Biochemist: How does a nanobody grip a surface where greasy side chains lie among charged ones, mostly on strands? That is the problem posed by this DUF1830 domain-containing protein from Cyanophyceae.

The target is MIRFFPLAASSKVRCTYHNESDRFQIIRVIEEGQWLERTLAAGQRLKFEAYRNSHVDIYIADMAMMVLSDRLSCEGLID

The starting nanobody is EVQLQESGGGLVQAGGSLRLSCAASGSISDALLVGWYRQAPGKQREVVAVILDGGDLYYVDSVKGRFTISRDNAKNTVYLQMNSLKPEDTAVYYCNVLLRGPPFRNEWGKGTLVTVSS

Here is the predicted structure of the unmutated complex.
């Protein structure tokens, strides 16, 4: 009897994050022990490639500290 | 860890110009954000001009076309050229640098006073 298992495709997808706030944000995309880090002004978009299960951390500056304001799955940011 | 020192403030007549400098005690070439904020009496500190780590420039609307931010990484220095100054620009101007982590380090200078007389 021949059994088929679906081949799980694991490839990077094109993603876009949009800073819809009125604050500067620091965007950290974390995957494979490495991370991309960028600063976005209000209304700016960041285009990047990532695996679907990677995460994006969103930081906002609070005077002397950076505050993690959100953590998003890259699956939700696919173009 | 990185100390910031502003200079170039002073008293100037409306319509005049000033150039602010901010010297950093260490490298700021890899900073996430470098820029200038200001605080007028009785008001909250507000952004004036920023250089983002991708090289994009941001200016608050009230200074667009009049102020120019720049930097010289070899000298670890950030500049703010202020032209066509107005009494509304009167404030203490602060240099700000956001350094990469971990942990992130949000560094502020002590400020330099700019007074624009009518």
């Amino acid at each position: 009897m021949i059994r088929f298992f679906p081949l799980a495709a694991s490839s990077k997808v094109r993603c876009t994050y949009h800073n819809e706030s009125d604050r500067f944000q620091i965007i950290r995309v974390i995957e494979e022990g490495q991370w991309l880090e960028r600063t976005l002004a209000a209304g700016q978009r960041l285009k990047f490639e990532a695996y679907r299960n990677s995460h994006v951390d969103i930081y906002i500056a609070d005077m002397a500290m950076m505050v993690l304001s959100d953590r998003l799955s890259c699956e939700g940011l696919i173009d | 860890e990185v100390q910031l020192q502003e200079s170039g403030g002073g008293l100037v007549q409306a319509g005049g110009s000033l150039r602010l400098s901010c010297a950093a005690s260490g490298s700021i070439s890899d900073a996430l954000l470098v820029g200038w904020y200001r605080q007028a009496p009785g008001k909250q500190r507000e952004v004036v001009a920023v250089i983002l780590d991708g090289g994009d420039l941001y200016y608050v609307d009230s200074v667009k076309g009049r102020f120019t931010i720049s930097r010289d990484n070899a000298k670890n220095t950030v500049y703010l050229q202020m032209n066509s100054l107005k009494p509304e620009d009167t404030a203490v101007y602060y240099c700000n640098v956001l350094l990469r982590g971990p942990p992130f380090r949000n560094e502020w200078g002590k400020g330099t006073l700019v007074t624009v007389s009518s």

Structural biologist: Every structure and outcome here is a computed prediction, not an assay result. Residues are numbered sequentially along each chain, without an antibody numbering scheme.

Biochemist: The first step edits the binder's CDR3: F to Y at position 104, whose ring lies against target I26, R28, E37, Y59 and M66. How does it fare against the start?

Structural biologist: About equally in the prediction, so F104 stays. Tyrosine hydrogen-bonds to target R28 and E37 but leaves I26, perhaps an even trade.

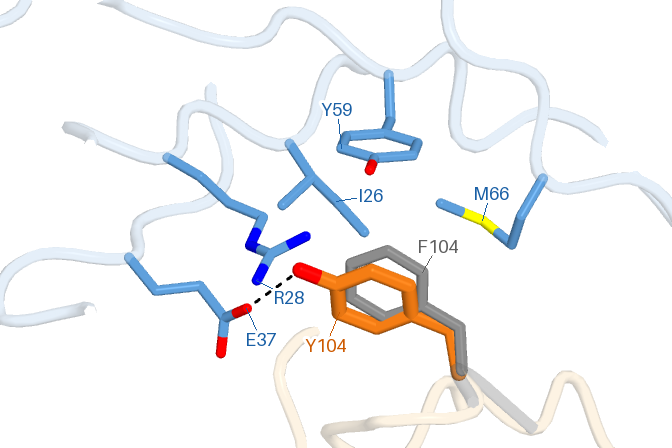
F to Y at position 104, with the old side chain gray, the new one orange, and target I26, R28, E37, Y59 and M66 blue. These views use one predicted model apiece and draw its polar contacts as dashes; the description keeps to bonds found in a majority of the models.

Biochemist: Next come Y to V at position 58, touching target F24 from CDR2, and P to G at position 103, without a stable contact in CDR3. True or false: predicted binding weakens.

Structural biologist: False, it strengthens, and both edits are kept. Binder V58 still meets target F24, while the binder's G101 and P102 backbones now bond to target R28, and P102 touches target W35. Glycine may let the loop settle, but neither edit is tested alone.

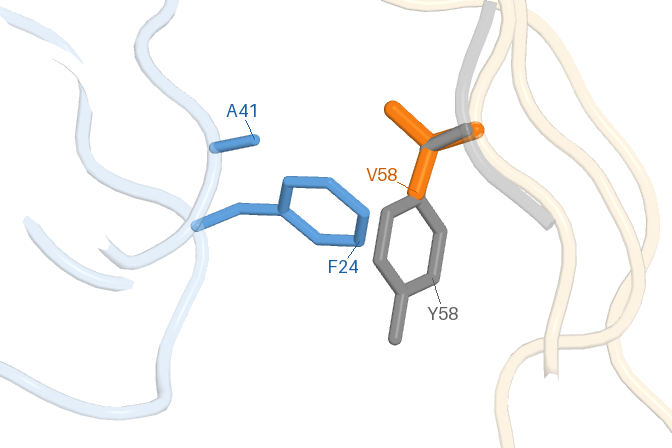
Y to V at position 58, beside target F24 and A41.

Biochemist: In CDR2, D53 rests on target R38 and hydrogen-bonds to T39. Does D to I at position 53 gain affinity?

Structural biologist: No, predicted affinity falls sharply, and no reliable pose emerges. Isoleucine's side chain cannot hydrogen-bond, which probably matters here.

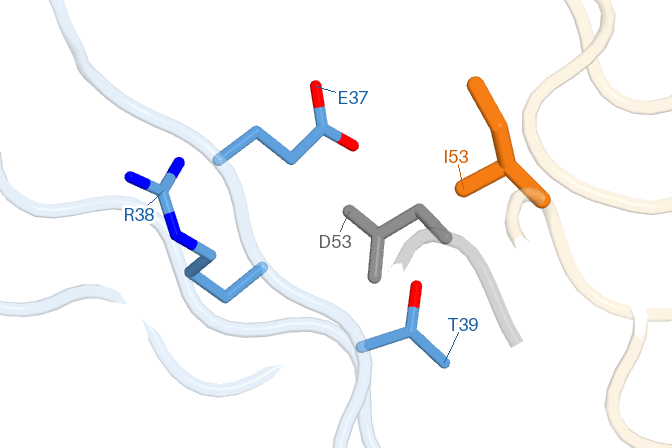
D to I at position 53, near target E37, R38 and T39.

Biochemist: In CDR3, N106 bonds to the target's M63 backbone. True or false: with N to M at position 106, modelled binding is looser.

Structural biologist: False; it is roughly equal, and N106 stays. Methionine touches target A64, possibly offsetting the lost bond.

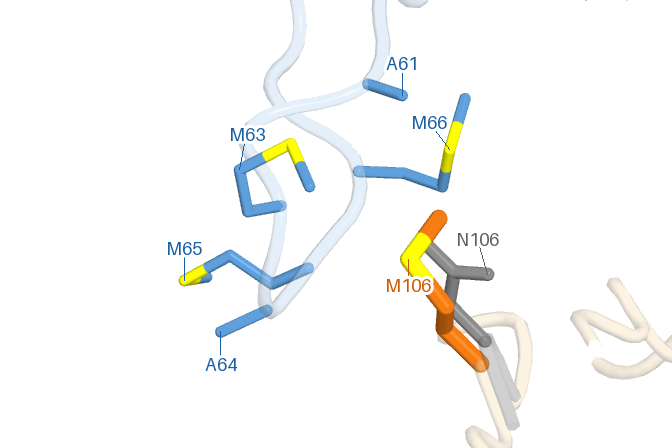
N to M at position 106, near target M63, A64 and M66.

Biochemist: Also in CDR3, L98 sits against target I26 and M66. How does L to M at position 98 compare with the best design so far?

Structural biologist: Predicted binding is similar, so leucine remains. Methionine keeps both partners. Gains elsewhere, including binder Y37 against target A64, may balance losses such as binder R100's salt bridge to target E37.

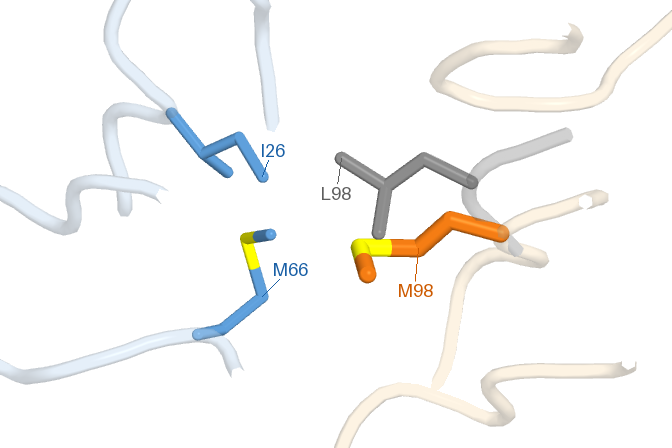
L to M at position 98, with target I26 and M66.

Biochemist: Now that same edit accompanies L to D at position 33, a CDR1 contact with target F24. True or false: the pair weakens binding.

Structural biologist: True, the prediction is far worse, with no trustworthy pose. Since the methionine alone changes little, the likely cause is a charge placed against the target's F24 ring.

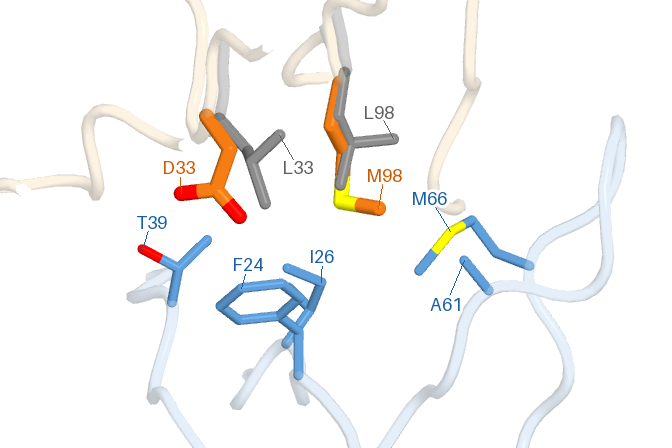
L to D at position 33 and L to M at position 98, overlaid on the earlier pose near target F24, I26 and M66.

Biochemist: In CDR1, V34 has no lasting contact with the target. Does V to L at position 34 raise affinity?

Structural biologist: Yes, predicted affinity improves, making this the best design so far. Leucine makes no steady contact either, but binder L33 gains target T39 while binder L52 leaves target A41. The effect may be indirect, through the nanobody's own packing.

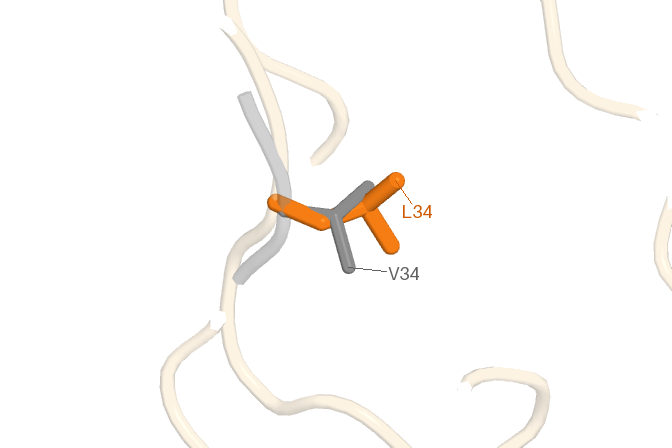
V to L at position 34, with no target residue close enough to show.

Biochemist: Take L to I at position 98, against target I26 and M66. True or false: this binds less tightly.

Structural biologist: False; it is predicted to bind more tightly and is carried forward. Isoleucine keeps those partners, while binder D53 gains a bond to target T39 and binder N106 meets target A64 and M66. Branching near the backbone may steady the local packing.

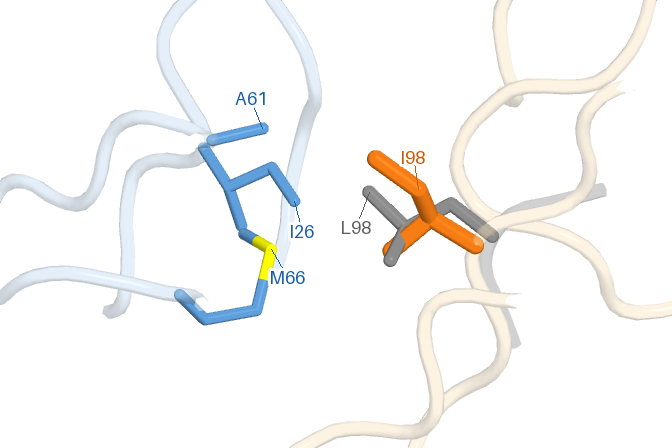
L to I at position 98, with target I26, A61 and M66.

Biochemist: What about G to E at position 103 with F to W at position 104? The glycine grazes target M66, and the ring contacts target I26, R28, Y59 and M66.

Structural biologist: The pair fares far worse in the prediction. Glutamate finds no stable partner; tryptophan keeps the ring's contacts and bonds to target E37. Binder D53, N106 and W108 lose contacts, suggesting a shifted fit that I cannot assign to either edit.

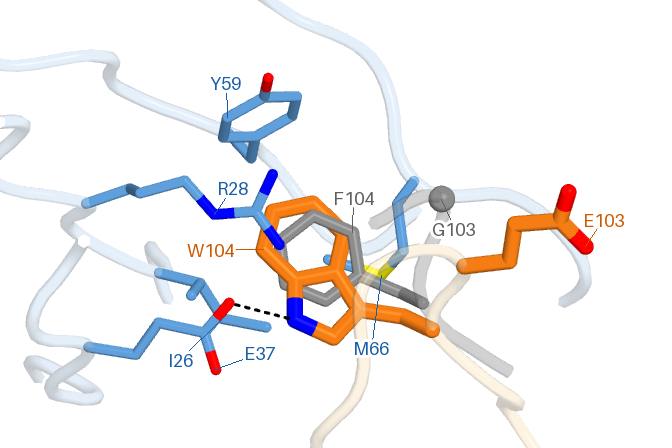
G to E at position 103 and F to W at position 104, near target R28, E37 and M66.

Biochemist: Binder I98 touches target I26 and M66. True or false: I to M at position 98 makes a weaker binder.

Structural biologist: True, much weaker as modelled. Those contacts persist, but polar links to target R28, E37 and Q44 disappear. Methionine roughly matches leucine earlier, so isoleucine's shape seems to matter beyond greasiness.

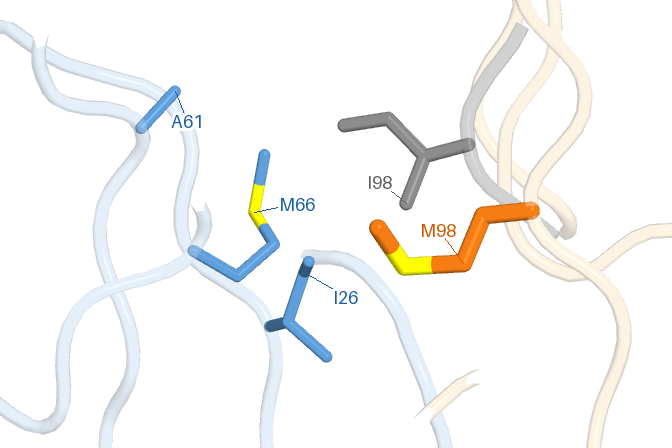
I to M at position 98, with target I26, A61 and M66.

Biochemist: In CDR3, R100 forms a salt bridge with target E37, though near the target's positive R38. Does R to H at position 100 improve affinity when joined by F to W at position 104, over the target's I26 patch?

Structural biologist: No, computed affinity drops greatly. Histidine hydrogen-bonds to target E37 and tryptophan retains the ring's packing, but binder I98 leaves target I26. The lost salt bridge, the larger ring, or both could be responsible.

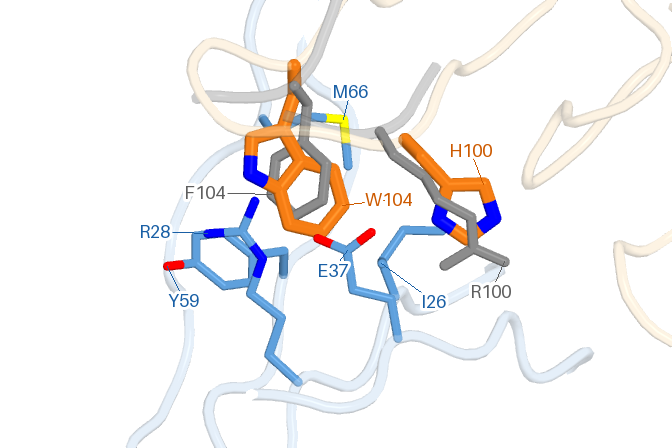
R to H at position 100 and F to W at position 104, near target I26, R28 and E37.

Biochemist: Binder N106 now touches target A64 and M66 besides bonding to the M63 backbone. True or false: N to T at position 106 loosens binding.

Structural biologist: True, predicted binding is looser. Threonine only brushes those residues, probably lacking the reach for the bond.

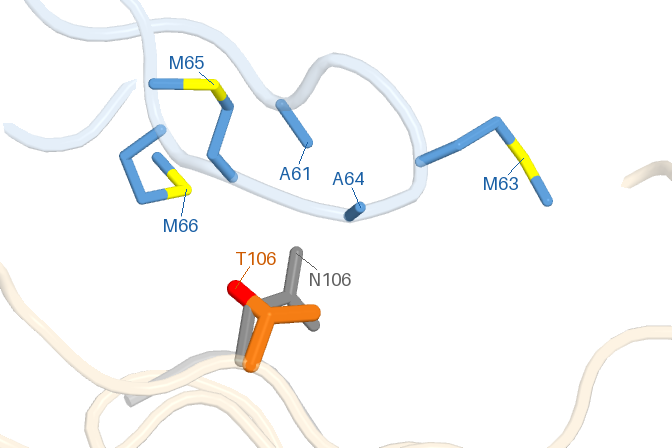
N to T at position 106, near target M63, A64 and M66.

Biochemist: Starting from those same asparagine contacts, how does N to S at position 106 fare?

Structural biologist: Far worse, by prediction. Serine holds no steady contact. With the longer methionine tolerated earlier, reach appears to matter more than polarity alone.

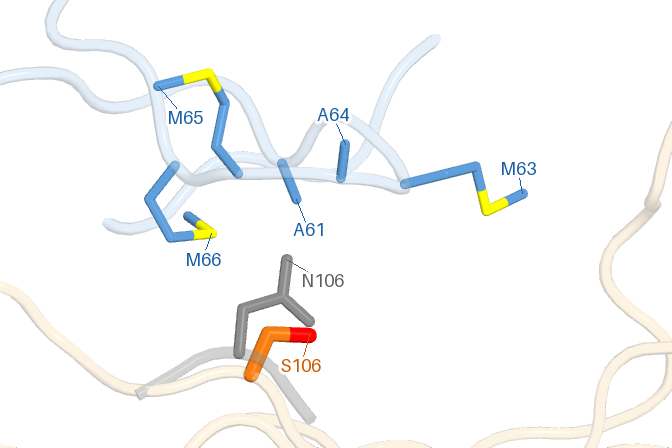
N to S at position 106, near target M63, A64 and M66.

Biochemist: Binder D53 leans on target R38 and bonds to T39's backbone and side chain. True or false: D to Y at position 53 weakens binding.

Structural biologist: True, the predicted loss is large. Tyrosine keeps target R38 but loses the T39 bonds. As with isoleucine, the likely problem is removing a compact hydrogen-bond acceptor.

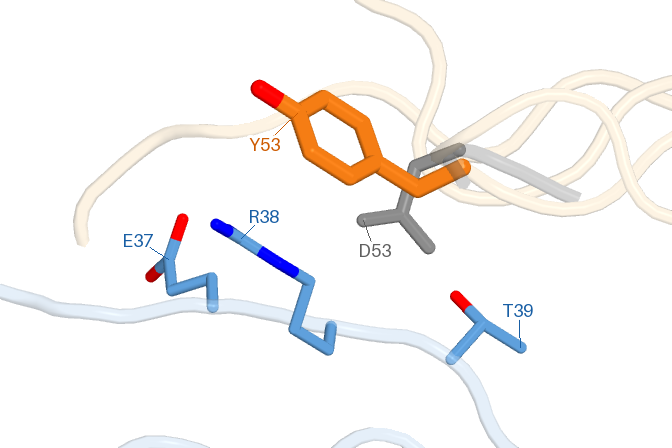
D to Y at position 53, near target E37, R38 and T39.

Biochemist: In CDR2, V50 touches target F24. Is V to L at position 50 an affinity gain?

Structural biologist: No, expected affinity is much lower. Leucine only skims that ring, and binder V47, L52 and V58 lose it, although binder I98 picks it up. The extra bulk seems to disrupt a snug cluster.

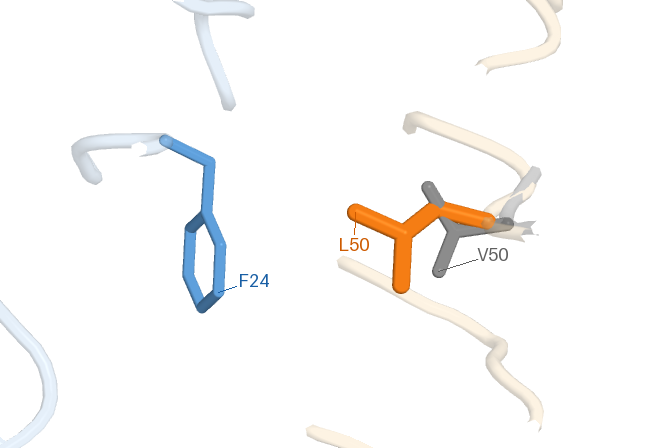
V to L at position 50, beside target F24.

Biochemist: Binder F104 covers target I26, R28, Y59 and M66. True or false: with F to G at position 104, binding is less tight than in the best design so far.

Structural biologist: True, far less tight in the model. Glycine scarcely reaches target M66, and binder D53, N106 and W108 lose contacts too. The ring probably braces the wider interface.

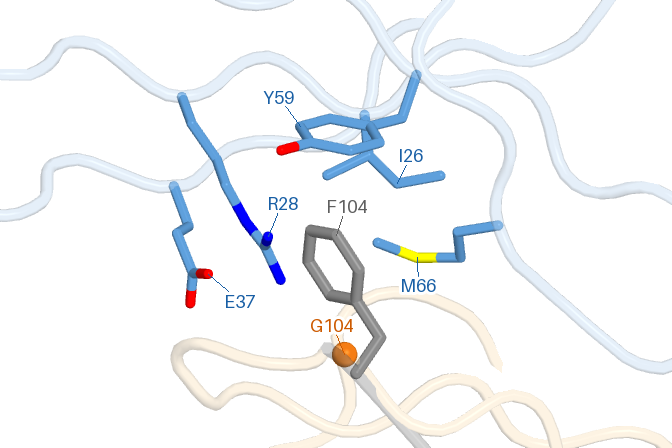
F to G at position 104, with target I26, R28, Y59 and M66.

Biochemist: Which design is best overall?

Structural biologist: The one combining Y to V at position 58, P to G at position 103, V to L at position 34 and L to I at position 98. It has a confidently modelled interface and is predicted to bind far better than the start.

Its sequence is EVQLQESGGGLVQAGGSLRLSCAASGSISDALLLGWYRQAPGKQREVVAVILDGGDLVYVDSVKGRFTISRDNAKNTVYLQMNSLKPEDTAVYYCNVILRGPGFRNEWGKGTLVTVSS

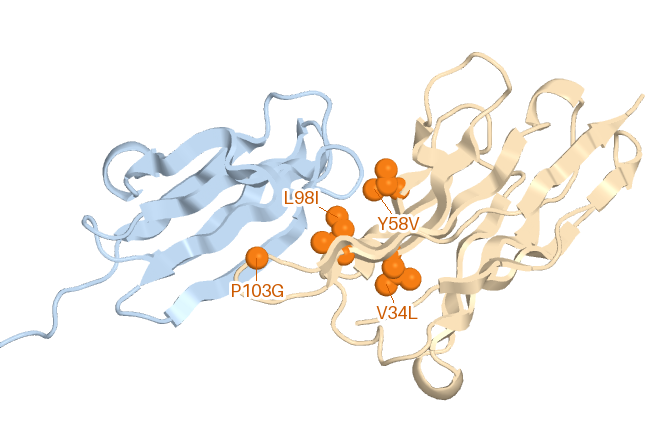
The whole final complex, with the target pale blue, the binder pale orange, and side chains that differ from the start as orange spheres.

Biochemist: So what does this target want from a binder?

Structural biologist: The predictions favor closely fitted hydrophobic patches with polar links alongside. Binder L33, V47, V50, L52 and V58 surround target F24, while branched I98 and aromatic F104 on the binder cover target I26 and M66. Binder D53 bonds to target T39, binder R100 pairs with target E37, and binder N106 reaches the target's M63 backbone. Leucine at binder position 34 seems to help indirectly, and glycine at 103 may help the loop's backbone meet target R28.

On the binder, the predictions argue against charge at 33, extra bulk at 50, large or greasy replacements at 53, methionine in place of I98, short side chains at 106 and removing the ring at 104. Tryptophan there is also suspect, though it appears only alongside other edits.